The target was a CENP-V/GFA domain-containing protein from Pezizales fungi. The site addressed by this antibody Fv consisted mostly of loops, with a proline-rich hydrophobic patch beside a loop bearing both positive and negative charges. All structures and binding effects described here were computed, not measured.

Target sequence: MSQSLTGTCLCASIHFTLPPTPPIKTMACYCHDCRKNSGGPYQTNAMYPASSVEISDTRSTLKSYTIHNTSSGSPKEKLFCGECGCMLFTKPGHYKGEMVVVKTGMLDGDGMERLGLQAELFTRDRPGFCRPLEGCKQIETMPGK

Starting Fv: VH: QVQLQQSRAELARPGASVKMSCKASGYTFTDYSMQWVKQRPGQALEWIGYIFAYYGLKKNNQKFKDKATLTADKSSSTAYMQLSSLTSDDSAVYYCARFGAEDDYWGQGTTLTVSS VL: DIVLTQSPAILSVTPGDSVSLSCRASQSIKTNLHWYQQRSHESPRLLITYASTLESGIPSRFSGNGSGTDFTLNINSVETEDFGMYFCQQSKNLSRTFGGGTKLEIK

Numbering runs sequentially along each chain, without an antibody scheme. At the start, heavy-chain CDR-H2 covered the patch around target I24 and P49, while both chains gripped the target loop from H94 to E98. Each trial added one mutation to the parent, meaning the best design so far.

## Trial 1: heavy-chain F52Y

F52Y was predicted to be strongly deleterious. The phenylalanine had rested against target P49 and M99, whereas the variant could not be placed reliably. The added hydroxyl may have been poorly tolerated among these nonpolar side chains.

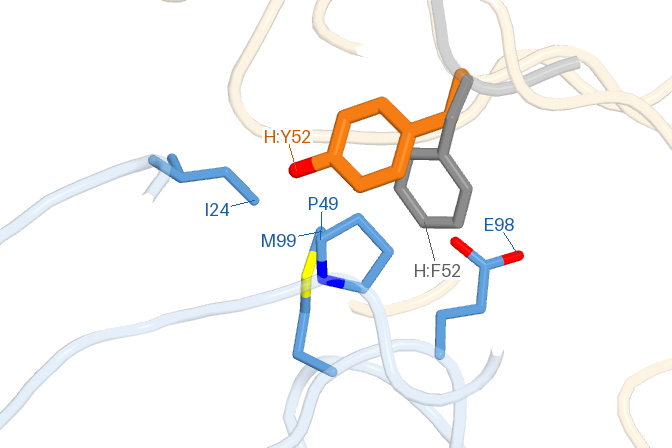
Heavy-chain F52Y, with the old side chain gray, the new one orange, and target I24, P49, E98 and M99 blue. In every panel, a dashed line is a polar contact in that particular model; the text counts only contacts that most of the models share.

## Trial 2: light-chain S91W

S91W in CDR-L3 was expected to reduce affinity sharply. Serine had fitted against target K96, and tryptophan left the binding mode uncertain, plausibly because the indole needed too much room.

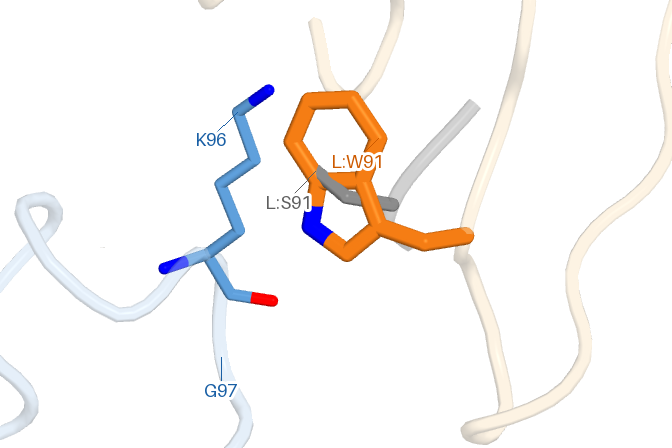
Light-chain S91W laid onto the parent's pose, beside target K96 and G97.

## Trial 3: heavy-chain S33Q

In CDR-H1, S33Q was predicted to diminish binding greatly. Serine had hydrogen-bonded to target E98, and no dependable complex emerged with glutamine. An amide can also donate hydrogen bonds, but the longer side chain probably did not fit.

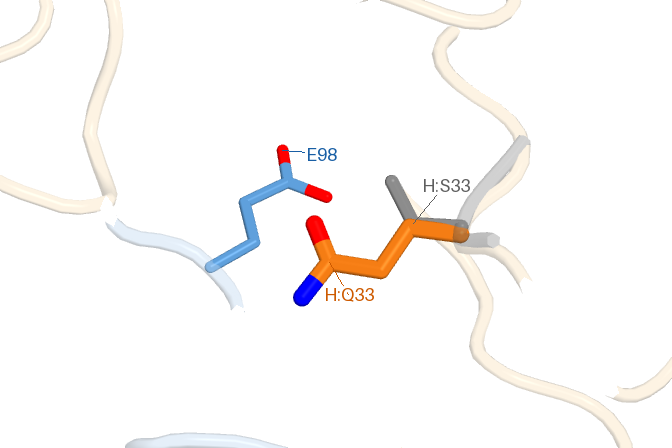
Heavy-chain S33Q laid onto the parent's pose, beside target E98.

## Trial 4: heavy-chain A101I

A large loss of affinity was predicted for A101I. This CDR-H3 alanine had lain against target H94, their backbones joined by a hydrogen bond. Isoleucine gave no trustworthy placement, suggesting that its branched bulk obstructed that close approach.

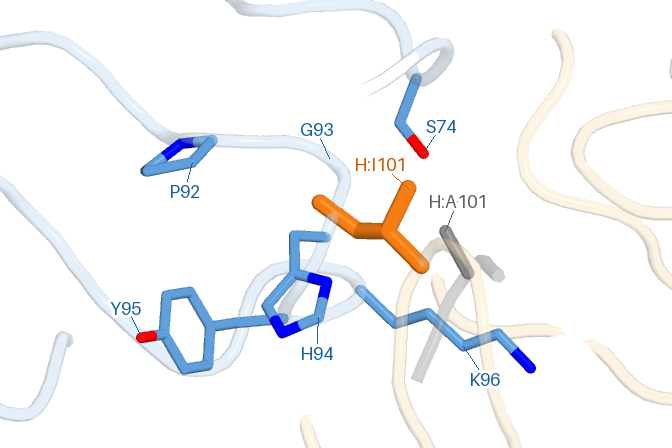
Heavy-chain A101I laid onto the parent's pose, near target S74, G93, H94 and K96.

## Trial 5: heavy-chain T30V

T30V was predicted to be highly deleterious. The CDR-H1 threonine had made no lasting target contact, yet exchanging its hydroxyl for a methyl left the pose unresolved. The contacts did not explain this.

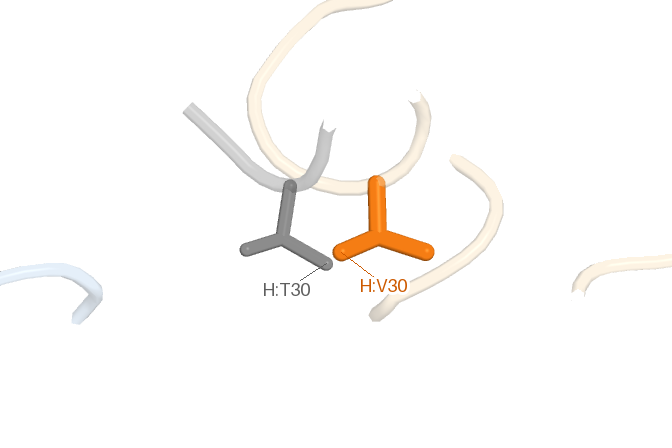
Heavy-chain T30V, with no target residue close enough to draw.

## Trial 6: heavy-chain T30N

T30N was predicted to be beneficial and was carried forward. Like threonine, asparagine made no steady target contact, while light-chain R96 stopped packing against target E98. An effect on CDR-H1 shape was possible, but no new contact accounted for the gain.

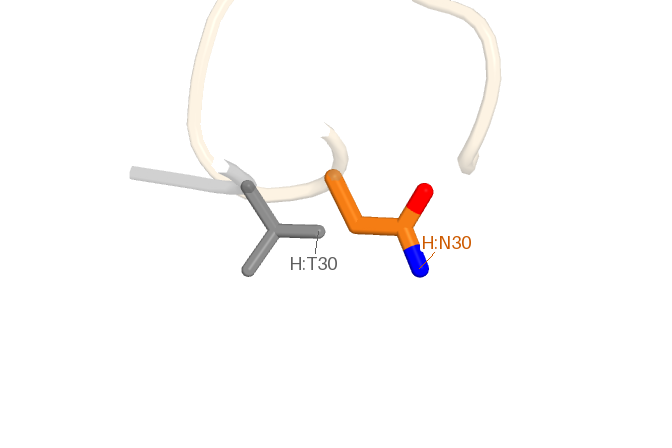
Heavy-chain T30N, with no target residue within drawing range.

## Trial 7: light-chain R96E

The charge reversal R96E was expected to reduce affinity severely. In the parent, this CDR-L3 arginine had leaned on target K96 and hydrogen-bonded to its backbone. Glutamate instead put negative charge near target E98, a likely source of repulsion. Heavy-chain G100 also lost its bond to target K96, and new contacts, including a bond from light-chain Q89 to that lysine, did not compensate.

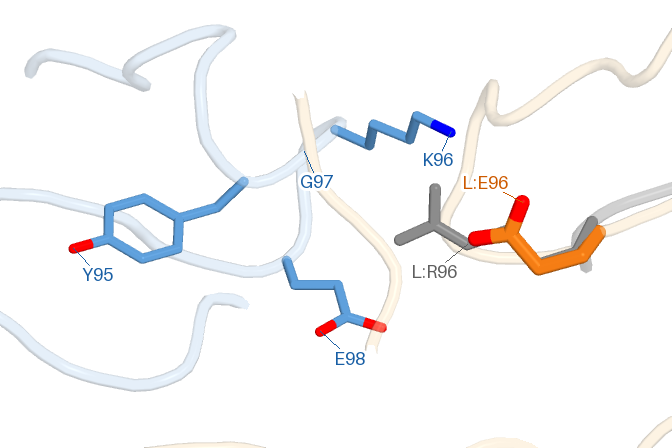
Light-chain R96E with target Y95, K96, G97 and E98.

## Trial 8: heavy-chain A101N

Binding was predicted to diminish steeply with A101N. Alanine's close fit against target H94 gave way to an unreliable pose. Since polar asparagine fared like nonpolar isoleucine, size seemed the likelier problem.

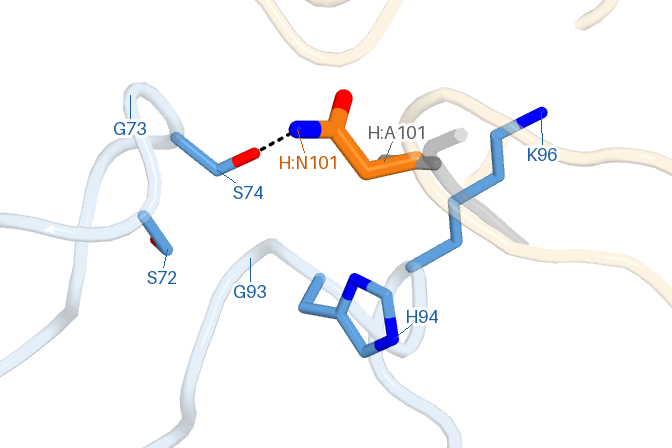
Heavy-chain A101N near target S74, G93, H94 and K96.

## Trial 9: light-chain R96S

R96S was predicted to be strongly deleterious. Serine kept neither of arginine's contacts with target K96, and light-chain S91 lost its packing there too. Because serine is uncharged, this suggested that arginine's own reach and hydrogen bonding mattered, beyond any repulsion caused by glutamate.

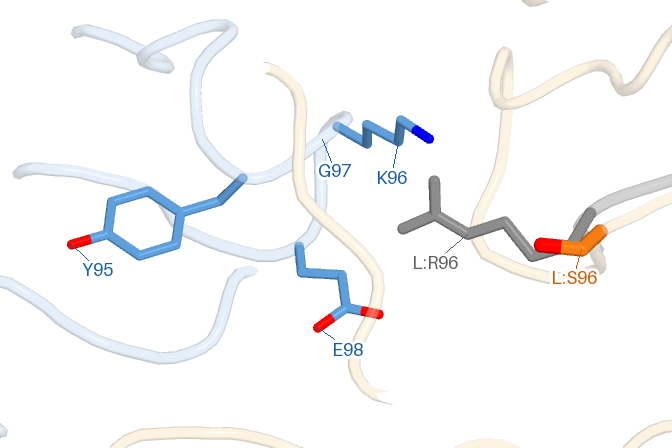
Light-chain R96S with target Y95, K96, G97 and E98.

## Trial 10: light-chain S91M

Much lower affinity was expected from S91M. Where serine had nestled against target K96, methionine yielded no credible binding mode. A flexible side chain thus fared like rigid tryptophan, pointing to limited space beside the lysine.

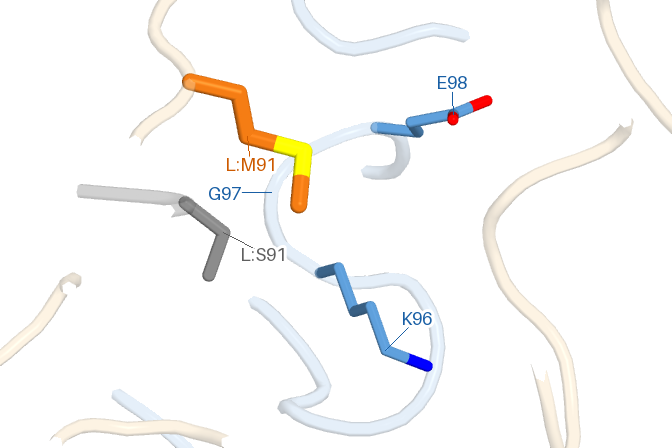
Light-chain S91M beside target K96, G97 and E98.

## Trial 11: light-chain L94I

L94I in CDR-L3 was predicted to diminish binding. Leucine had packed against target E98, but isoleucine only grazed target G97 and E98, and light-chain R96 lost its packing on target K96. Moving the branch nearer the backbone apparently loosened the fit despite the unchanged size.

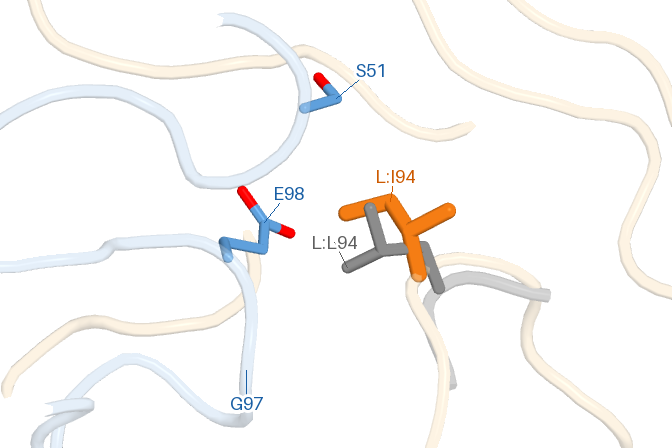
Light-chain L94I near target S51, G97 and E98.

## Trial 12: light-chain T53K

T53K in CDR-L2 was expected to enhance affinity and became part of the parent. Threonine had only brushed target G73, whereas lysine settled against it, probably helped by its length. Heavy-chain A101 gained another hydrogen bond from its backbone to target H94, although light-chain R96 stopped packing against target K96.

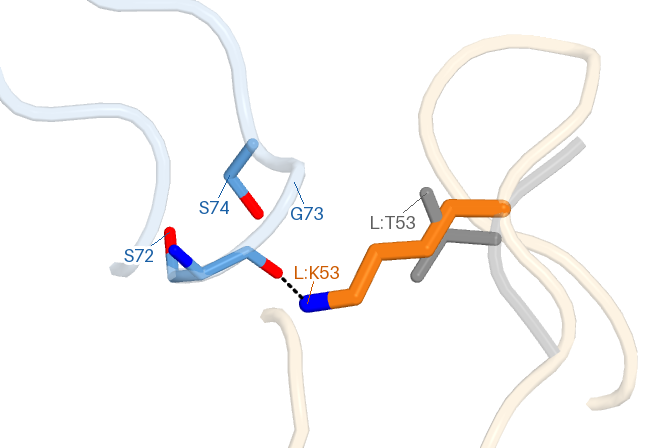
Light-chain T53K beside target S72, G73 and S74.

## Trial 13: heavy-chain E102S

E102S was predicted to be neutral and was not kept. This CDR-H3 glutamate had bonded to target S74 and H94 in the starting design, but had no persistent contact in the current parent. Serine merely skimmed target H94, so little seemed lost or gained.

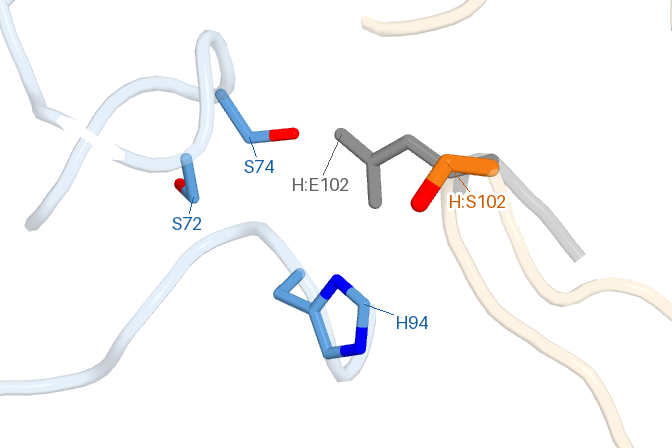
Heavy-chain E102S near target S72, S74 and H94.

## Trial 14: heavy-chain L57Y

In CDR-H2, L57Y was expected to reduce affinity greatly. Leucine had touched target P49 and S52, while tyrosine retained only the latter. Heavy-chain Y54 also lost target T21, and heavy-chain Y55 lost target P19 and Y48, as though the larger ring had unseated its neighbours.

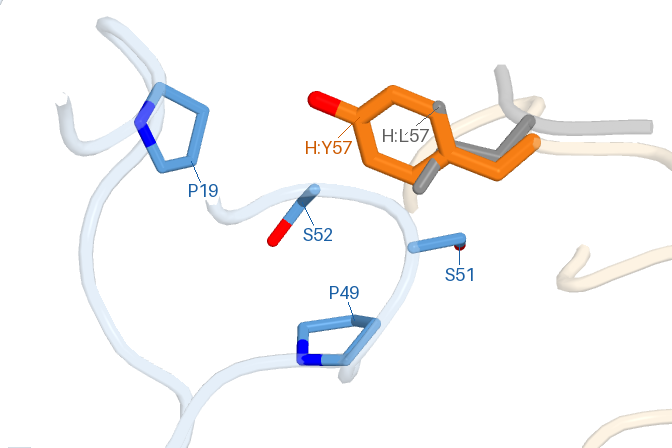
Heavy-chain L57Y with target P19, P49, S51 and S52.

## Trial 15: heavy-chain G100L

G100L was predicted to boost binding and was retained. Glycine's backbone hydrogen bond to target K96 was traded for leucine packing against target H94 and Y95, and light-chain R96 regained its packing on target K96. Covering those rings with a hydrophobic side chain probably outweighed the lost bond.

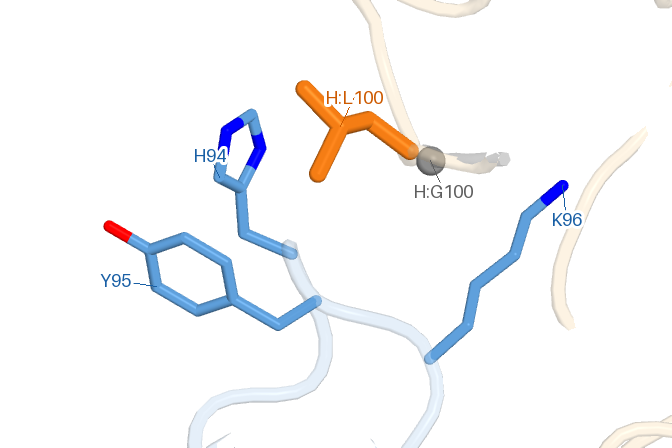
Heavy-chain G100L beside target H94, Y95 and K96.

## Trial 16: heavy-chain Y50R

The prediction for Y50R was neutral, leaving the parent unchanged. Tyrosine had scarcely reached target S51, whereas arginine hydrogen-bonded to it and formed a salt bridge with target E98. Heavy-chain F52 also picked up target I24. The cost of stripping water from charged groups may have cancelled these gains.

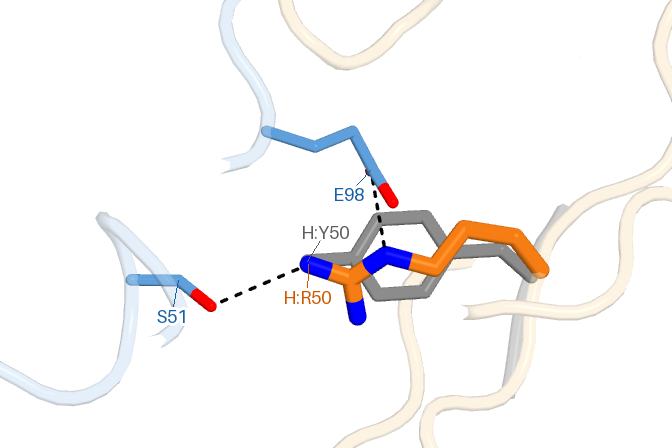
Heavy-chain Y50R with target S51 and E98.

## Trial 17: heavy-chain A101L

A101L was predicted to be severely deleterious. Leucine preserved alanine's contacts with target H94 and added packing on target S74, but light-chain L94 lost target E98. As with isoleucine and asparagine, extra bulk may have disturbed how the target loop was seated, though the contacts hardly explained so large a drop.

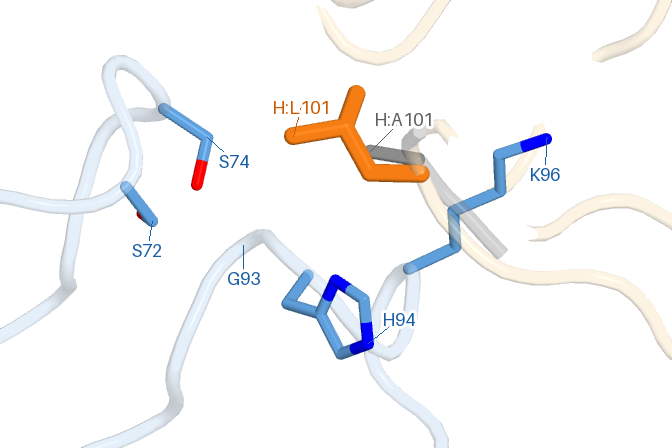
Heavy-chain A101L near target S74, G93, H94 and K96.

## The resulting design

The best design carried heavy-chain T30N and G100L with light-chain T53K. Its interface was modelled with confidence, and it was expected to bind far better than the starting Fv.

Final Fv: VH: QVQLQQSRAELARPGASVKMSCKASGYTFNDYSMQWVKQRPGQALEWIGYIFAYYGLKKNNQKFKDKATLTADKSSSTAYMQLSSLTSDDSAVYYCARFLAEDDYWGQGTTLTVSS VL: DIVLTQSPAILSVTPGDSVSLSCRASQSIKTNLHWYQQRSHESPRLLITYASKLESGIPSRFSGNGSGTDFTLNINSVETEDFGMYFCQQSKNLSRTFGGGTKLEIK

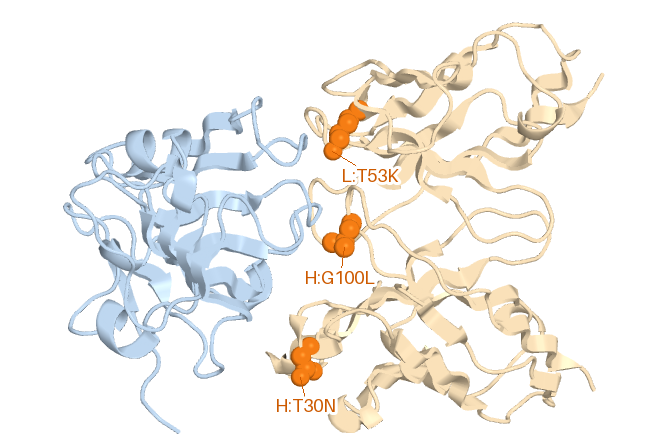
The final complex, with the target pale blue, the binder pale orange and the mutated side chains as orange spheres.

The predictions favored a snug, largely polar enclosure for the target's charged loop. Target K96 was held by a salt bridge from heavy-chain D104, hydrogen bonds from light-chain Y36 and R96, and packing from light-chain H34 and S91. Target E98 took hydrogen bonds from heavy-chain S33 and Q35 and lay against light-chain L94. On the proline-rich patch, they favored aromatic and aliphatic cover from heavy-chain F52, Y54, Y55 and L57, with Y55 also bonding to the target backbone.

Added reach was favored at heavy-chain 100, where leucine covered target H94 and Y95, and at light-chain 53, where lysine met target G73 and, in the final model, bonded to target S74. Asparagine was preferred at heavy-chain 30 for unclear reasons. The predictions argued against enlarging heavy-chain S33, L57 or A101 or light-chain S91, adding a hydroxyl to heavy-chain F52, placing valine at heavy-chain 30, shifting the branch of light-chain L94, and giving up light-chain R96.